# Designing a nanobody against an avidin family protein

The target is an avidin family protein from Streptomycetaceae. The site is a patch of beta strands and neighboring loops, with a bit of helix at one edge.

Target sequence: MTTRSASPAGPAAPRPPDTPDVSALLGDWVNTDRGSAKGALRLKVTWHEKGLFVRAFGIGSPQPRDWGEVSAVVYTAPGTPSAAWSFSAIYHFGSLRTVLCAYHKTGILVATTSSVFSDGGGGADHWARSFFHRAEGRT

Starting nanobody: EVQLVESGGGLVQPGGSLTLSCAASGFTISDYTMAWYRQAPGKKRELVAFIDDDGDPDYMDSVKGRFTISRDNAKNSVYLQMNSLRAEDTAVYYCAAIREDSYGFSWGQGTLVTVSS

The two are predicted to dock like this:
């Protein structure tokens, strides 16, 4: 069972030397495009076992379809190897392969999905761009 | 302490234009991503546009090319210019301040935009 908890690093908490700070990526992210969401509706980004993992949920009935949790590749900017602002992950759905790429922009996660059908049976290849914000906190 | 006050909403015909304003008090917006969200009756709140602390804007696809977000840090204010308005743009529009180093949002009370013939 994958925990949904995520916490940004506190001001005093050191990180291990060769591990980038991923606090900007962690969290429970909700798609802001309510009526025409293409791709994932929710992303849960967690760190465990010294790696970043992304669980995604897409459109489904009666509830969102769980795409599952996969490991993600974490990226840093040249010249700032201590902080990570983006990641990518790959989801396999039989003949459909979806590549999720995302980056953090000051409280907003900007994400794209690129989906390719290997056998043509599921439809045309497609692409989507979505914005995510962290789940609304309570007062 | 933190307050965001939206204004400029009203009734407008399809194809019309409207400028929304958001005045912030209790904090300085210069370090924040500022955003406009909207909520139509019976629907969930959705992001419309945001502008980061460097002044770099982005928009949901349905409003791109019609709406322009801007910020004036000297006046501690954020604006949303809405052009070519459509009935589906009818909603209460909310200003929000988003912090990257915390998981919090600050919200205003909203301003109603009604696009109707």
């Amino acid at each position: 069972m994958t925990t949904r908890s995520a916490s940004p690093a506190g001001p005093a908490a050191p990180r291990p030397p060769d591990t980038p700070d991923v606090s900007a990526l962690l969290g429970d992210w909700v798609n802001t495009d309510r009526g025409s969401a293409k791709g994932a509706l929710r992303l849960k980004v967690t760190w465990h076992e010294k790696g970043l993992f992304v669980r995604a949920f897409g459109i489904g009935s009666p509830q969102p379809r769980d795409w599952g949790e996969v490991s993600a590749v974490v990226y840093t900017a040249p010249g700032t190897p201590s902080a990570a602002w983006s990641f990518s992950a790959i989801y396999h759905f039989g003949s459909l392969r979806t590549v999720l790429c995302a980056y953090h922009k000051t409280g907003i996660l900007v994400a794209t999905t690129s989906s390719v059908f290997s056998d043509g049976g599921g439809g045309a290849d497609h692409w989507a761009r979505s914005f995510f914000h962290r789940a609304e906190g309570r007062t | 302490e933190v307050q965001l006050v939206e204004s400029g909403g009203g009734l407008v015909q399809p194809g019309g234009s409207l400028t929304l304003s958001c005045a912030a008090s209790g904090f300085t917006i210069s370090d924040y991503t500022m955003a406009w969200y909207r909520q139509a009756p019976g629907k969930k709140r959705e992001l419309v546009a945001f502008i980061d602390d460097d002044g770099d804007p982005d928009y949901m696809d349905s409003v791109k090319g019609r709406f322009t977000i801007s910020r004036d840090n000297a006046k501690n204010s954020v604006y949303l210019q809405m052009n070519s308005l459509r009935a589906e743009d009818t909603a209460v529009y909310y200003c929000a301040a988003i912090r990257e180093d915390s998981y919090g949002f600050s919200w205003g009370q909203g301003t109603l935009v009604t696009v109707s013939s």

Everything said here about binding, structures and outcomes alike, comes from computational prediction rather than measurement. Residues are numbered sequentially along each chain, not by an antibody scheme.

At the start, the nanobody's three CDR loops gather around target residues H104 to I108 and R129 to R134, while its framework reaches the target loop from T32 to R34. Each variant makes one or two swaps in the working design, the best nanobody so far, and is compared with it.

Variant 1. D56Q replaces a CDR2 aspartate that forms a salt bridge with target K105. Predicted affinity decreases, so D56 stays. The variant cannot be placed reliably on the target. Glutamine is polar but neutral, and the likely cost is the lost attraction to the positive lysine.

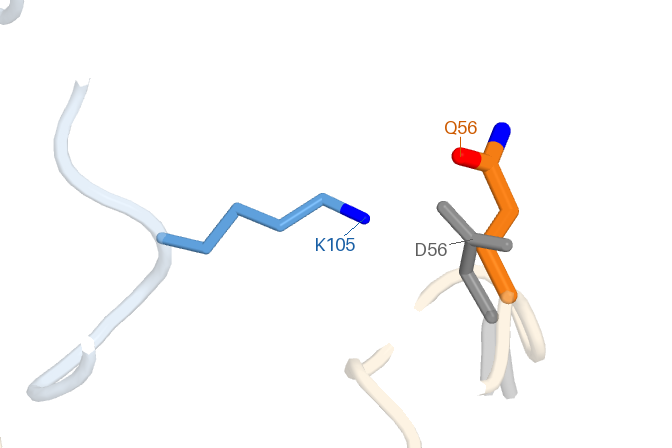
D56Q beside target K105, with the old side chain in gray, the new one in orange and the target in blue. Each close-up shows one of several predicted models, with close polar atoms joined by dashes; the text counts only contacts that most of the models share.

Variant 2. T33S removes a methyl group in CDR1, where the threonine rests against target T106 and hydrogen bonds to its backbone. Predicted affinity is lower, and the swap is dropped. Serine still touches and hydrogen bonds to T106, but nanobody Y37 loses its contact and hydrogen bond with target H133. The methyl may help seat the nanobody.

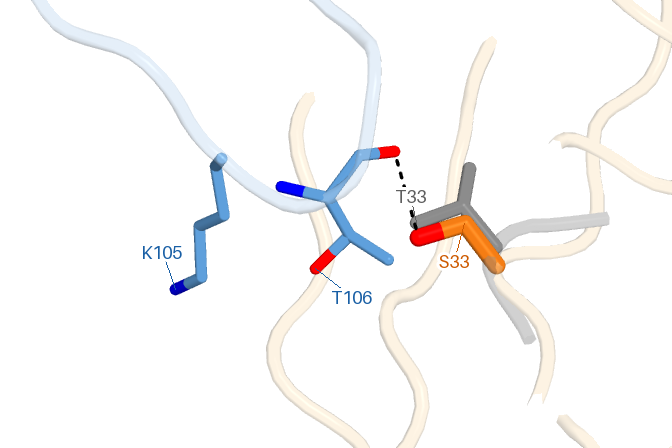
T33S with target K105 and T106.

Variant 3. D101Y puts an aromatic ring in CDR3, in place of an aspartate with no consistent target contact. Predicted affinity increases, and Y101 joins the working design. The tyrosine lies against S23 in the target's helix, and nanobody Y103 picks up target E136. The larger side chain probably covers surface that aspartate cannot reach.

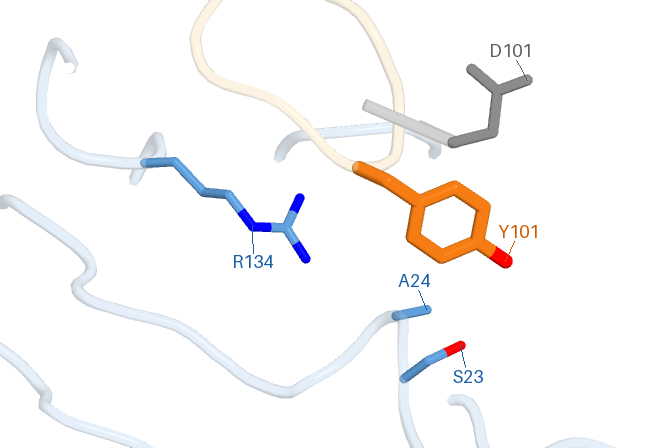
D101Y with target S23, A24 and R134.

Variant 4. Y59E changes a CDR2 residue whose backbone hydrogen bonds to target R129. The result is lower predicted affinity, so Y59 remains. The backbone bond survives, while nanobody D52 gains contact with target K105 and nanobody D53 loses a hydrogen bond to target T106. These mixed changes do not clearly explain the decrease.

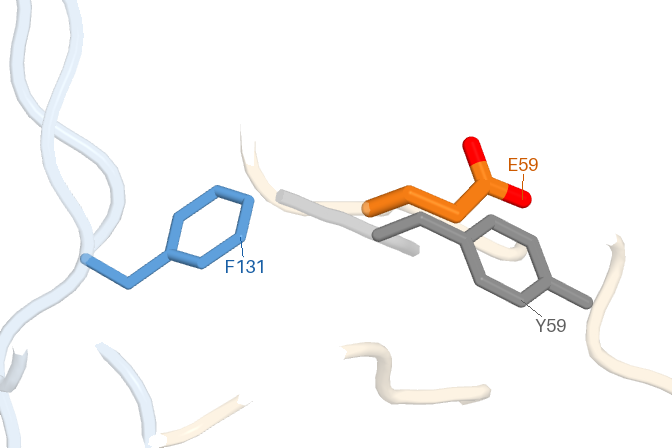
Y59E with target F131.

Variant 5. E100A shortens a CDR3 glutamate that touches target H104 and makes a backbone hydrogen bond to target R134. Predicted affinity is higher, and A100 is carried forward. Alanine keeps the backbone bond and now sits against target T106. This spot may suit a small nonpolar group better than a charge with no salt bridge to offset its removal from water.

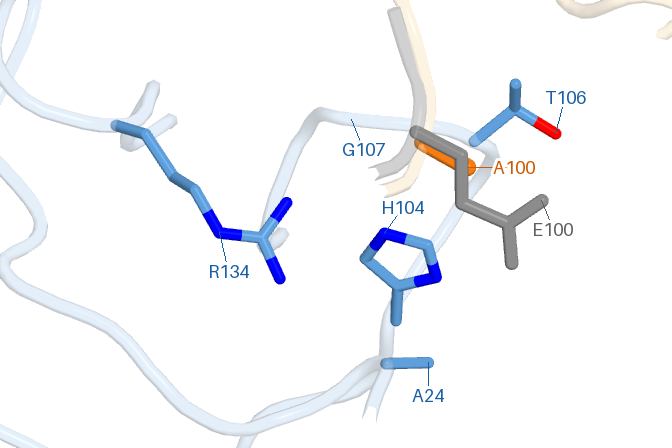
E100A with target A24, H104, T106, G107 and R134.

Variant 6. F50G and Y101W come together. In CDR2, F50 nestles among target K105, I108 and F131, while Y101 covers target S23 and A24. Predicted affinity decreases sharply, and neither swap is kept. No dependable binding arrangement emerges. Removing the F50 ring plausibly leaves a hole in the interface, but the two effects cannot be separated here.

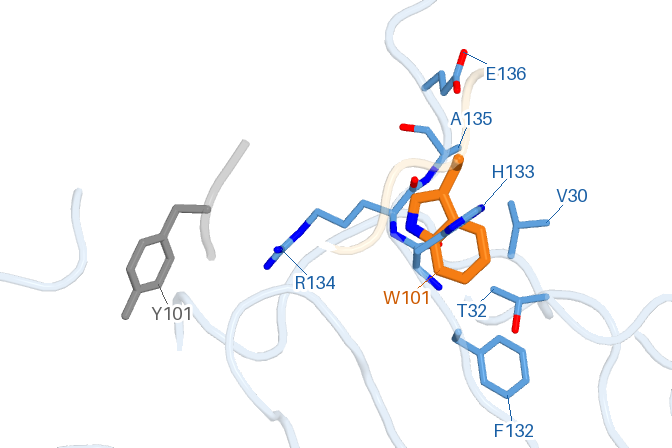
Y101W, with the variant laid onto the earlier design's pose, alongside target V30, T32 and F132 to E136.

Variant 7. A100S adds a hydroxyl to the alanine that touches target T106 and bonds through its backbone to target R134. Predicted affinity is lower, so alanine stays. Serine keeps both interactions and adds a backbone hydrogen bond to target H104, but nanobody Y101 loses contact with target S23. A polar group here may shift the loop, which would fit alanine's advantage over both serine and glutamate.

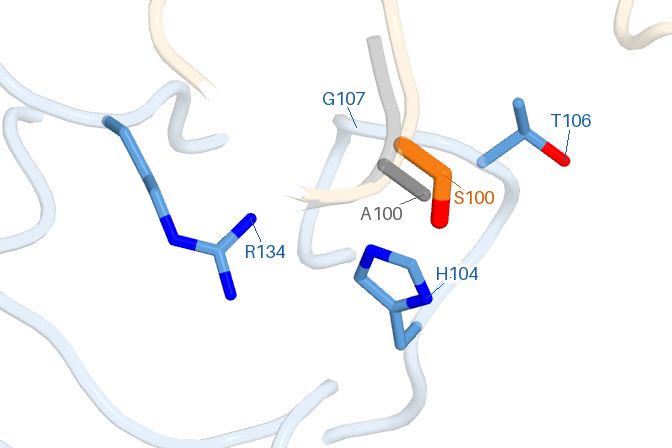
A100S with target H104, T106, G107 and R134.

Variant 8. T33V exchanges a hydroxyl for a methyl in the residue that hydrogen bonds to the backbone of target T106. A large decrease in predicted affinity follows, and T33 is retained. The variant's position on the target is uncertain. Valine has threonine's shape but no side-chain hydrogen bond to offer. Together with T33S, this suggests that both the hydroxyl and the methyl matter, the hydroxyl more.

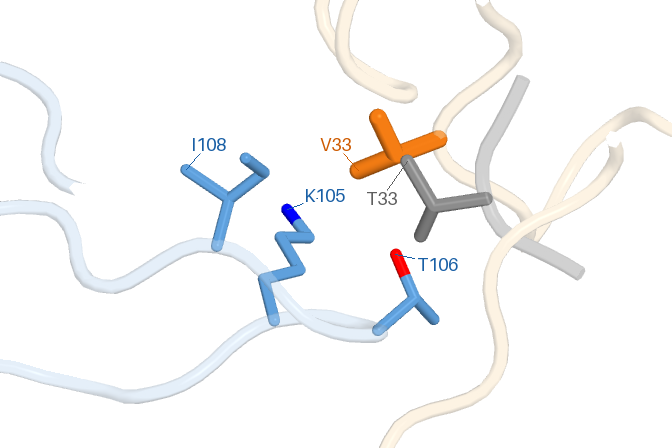
T33V with target K105, T106 and I108.

Variant 9. I98Q puts an amide where a CDR3 isoleucine leans on target G107 and I108. Predicted affinity decreases, leaving I98 in place. Glutamine reaches the same two residues, and nanobody Y103 gains target A135. The likely difference is chemical, since a polar amide is a poorer partner for this nonpolar patch.

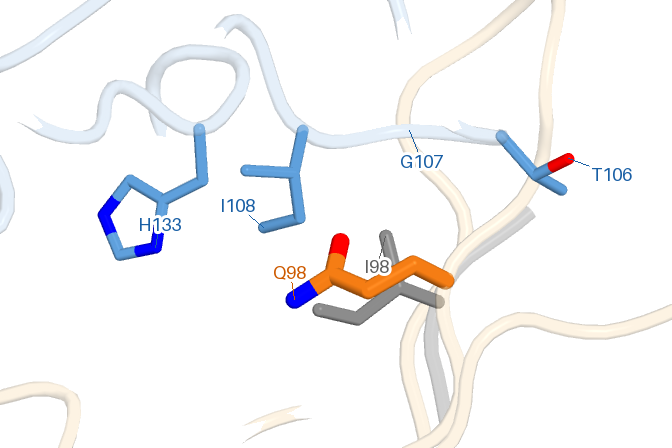
I98Q with target T106, G107, I108 and H133.

Variant 10. F50L replaces the ring that meets target K105, I108 and F131 with a branched hydrophobic side chain. Predicted affinity is much lower, and F50 stays. The modelled complex is too uncertain to read contacts from. Hydrophobicity alone seems insufficient, and the broad, flat ring is probably needed to span these target residues.

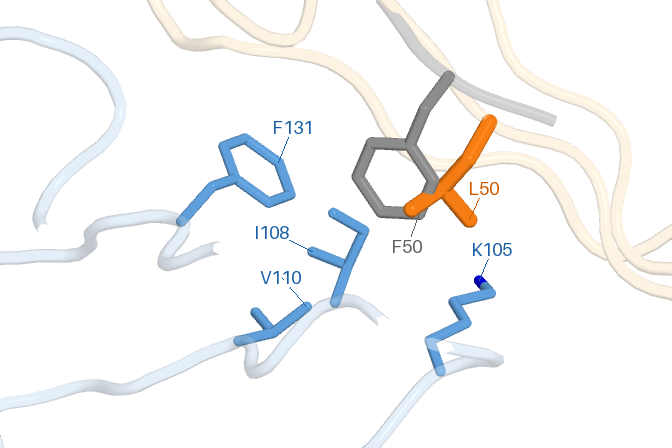
F50L with target K105, I108, V110 and F131.

Variant 11. R99K and Y101S alter two CDR3 residues: R99 only grazes target G107, while Y101 lies on target S23 and A24. The pair has lower predicted affinity and is set aside. K99 brushes target T106 and G107, and S101 makes only marginal contact with target R134. Losing the helix contact is a plausible cause, though R99K may also affect the result.

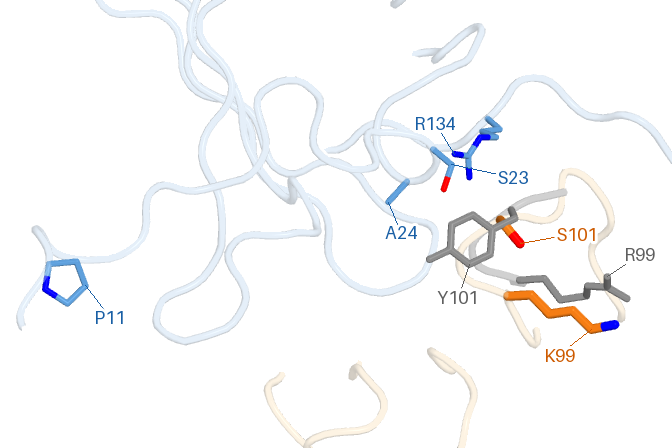
Y101S and R99K with target P11, S23, A24 and R134.

Variant 12. Y103F takes the hydroxyl off a CDR3 tyrosine that touches target G27, D28 and R134 and hydrogen bonds to the D28 backbone. Predicted affinity is about the same, and the working design keeps Y103. The phenylalanine settles against target A135, E136 and T139 instead, which may make up for the contacts it leaves behind.

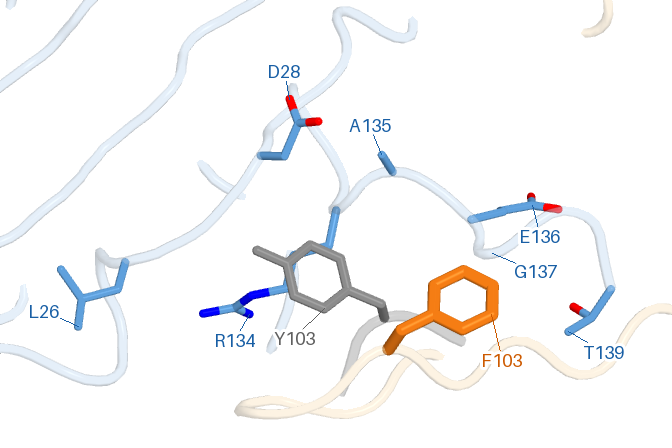
Y103F with target L26, D28, R134 to G137 and T139.

Variant 13. F50Y adds a hydroxyl to the ring beside target K105, I108 and F131, and F105N replaces a CDR3 ring resting on target H133 and E136. Predicted affinity decreases steeply, so both are discarded. Y50 keeps its neighbors, but N105 hardly reaches its own. New contacts elsewhere, including a salt bridge from nanobody D52 to target K105, do not compensate. The cause could be lost packing at 105, a poorly accommodated hydroxyl at 50, or both.

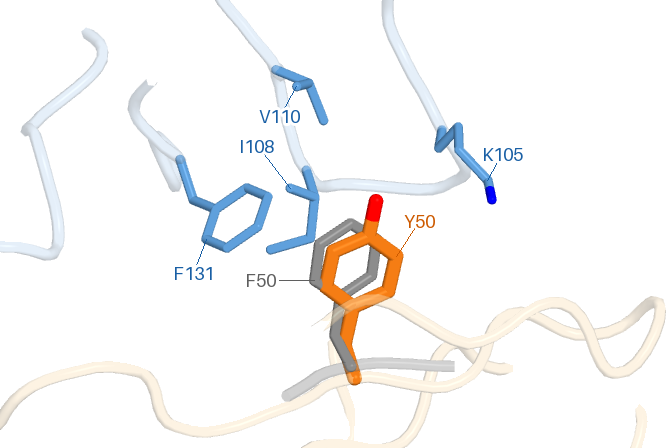
F50Y with target K105, I108, V110 and F131.

Variant 14. G104K and F105I change adjacent CDR3 residues. G104 has no lasting contact with the target, and F105 lies against target H133 and E136. Predicted affinity increases, and both swaps enter the working design. I105 keeps those partners, K104 has no consistent partner, and nanobody framework residue W107 gains contact with target E136. Isoleucine may fit more neatly, or replacing glycine may stiffen the loop, but neither swap can be credited alone.

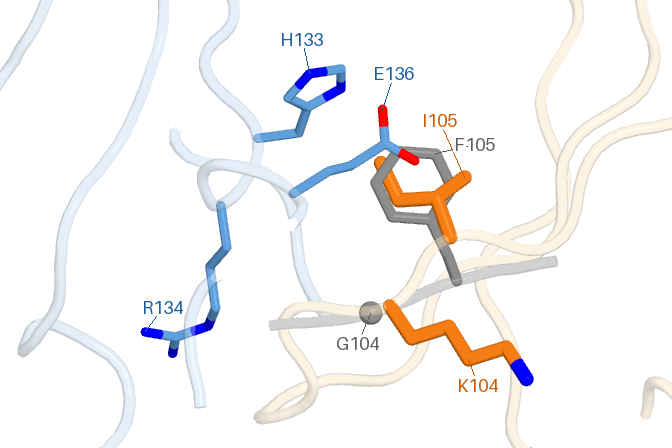
F105I and G104K with target H133, R134 and E136.

Variant 15. Y101S, this time alone, replaces the ring on target S23 and A24. Predicted affinity is far lower, so the tyrosine stays. Serine finds no stable partner, and the losses spread: nanobody K44 leaves target R34, nanobody D53 no longer nestles against target T106, and nanobody Y103 loses its hydrogen bond to target D28. The ring appears to brace the wider interface.

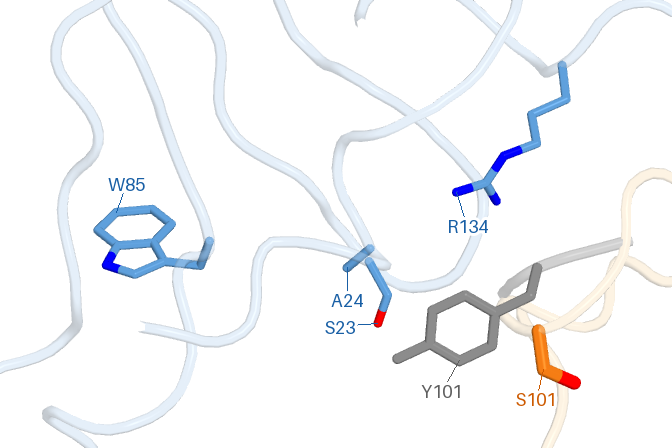
Y101S with target S23, A24, W85 and R134.

Variant 16. D54S changes a CDR2 residue with no regular target contact, while Y103T replaces the tyrosine that touches target D28, R134 and A135 and hydrogen bonds to the D28 backbone. Predicted affinity is essentially unchanged, and neither swap is adopted. S54 also lacks a regular partner, while T103 meets target E136 and hydrogen bonds to the backbone of target G137. Position 103 again seems able to trade one set of contacts for another.

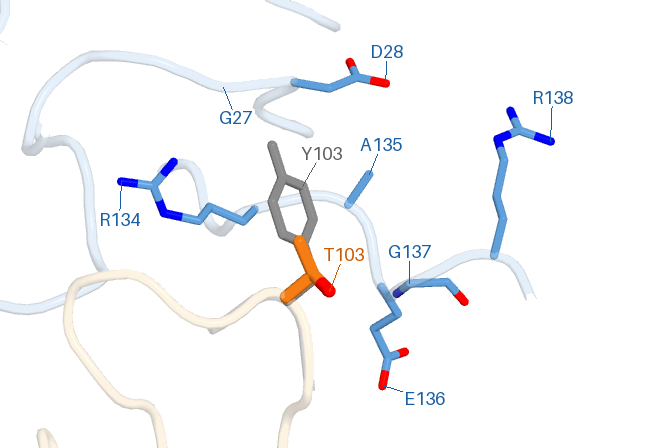
Y103T with target G27, D28 and R134 to R138.

The best design overall is variant 14, which carries E100A, D101Y, G104K and F105I, all in CDR3. Its predicted affinity is much higher than the starting nanobody's, and its interface is modelled with confidence.

Final nanobody: EVQLVESGGGLVQPGGSLTLSCAASGFTISDYTMAWYRQAPGKKRELVAFIDDDGDPDYMDSVKGRFTISRDNAKNSVYLQMNSLRAEDTAVYYCAAIRAYSYKISWGQGTLVTVSS

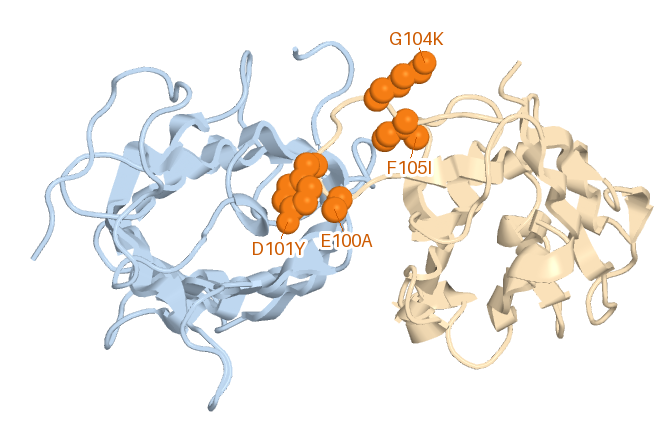
The final complex, with the target in pale blue, the nanobody in pale orange and the side chains that differ from the start as orange spheres.

For this target, the predictions favor a nonpolar center with well-placed polar contacts around it. The center is nanobody F50 against target K105, I108 and F131, with nanobody I98 against target G107 and I108. Around it, they favor threonine at 33 to hydrogen bond to target T106, and a negative charge at 56 to pair with target K105. Nanobody Y37, L47 and D58 also bond to target H133, T32 and R129, respectively, though no swap tests them.

In CDR3, the predictions favor a small nonpolar residue at 100 and tyrosine at 101 to reach the target's helix. Lysine at 104 and isoleucine at 105 are favored as a pair, while 103 and probably 54 in CDR2 leave room for variation. The swaps to avoid are those that remove the ring at 50 or 101, take the hydroxyl or methyl from 33, neutralize 56, or put a polar side chain at 98 or 100.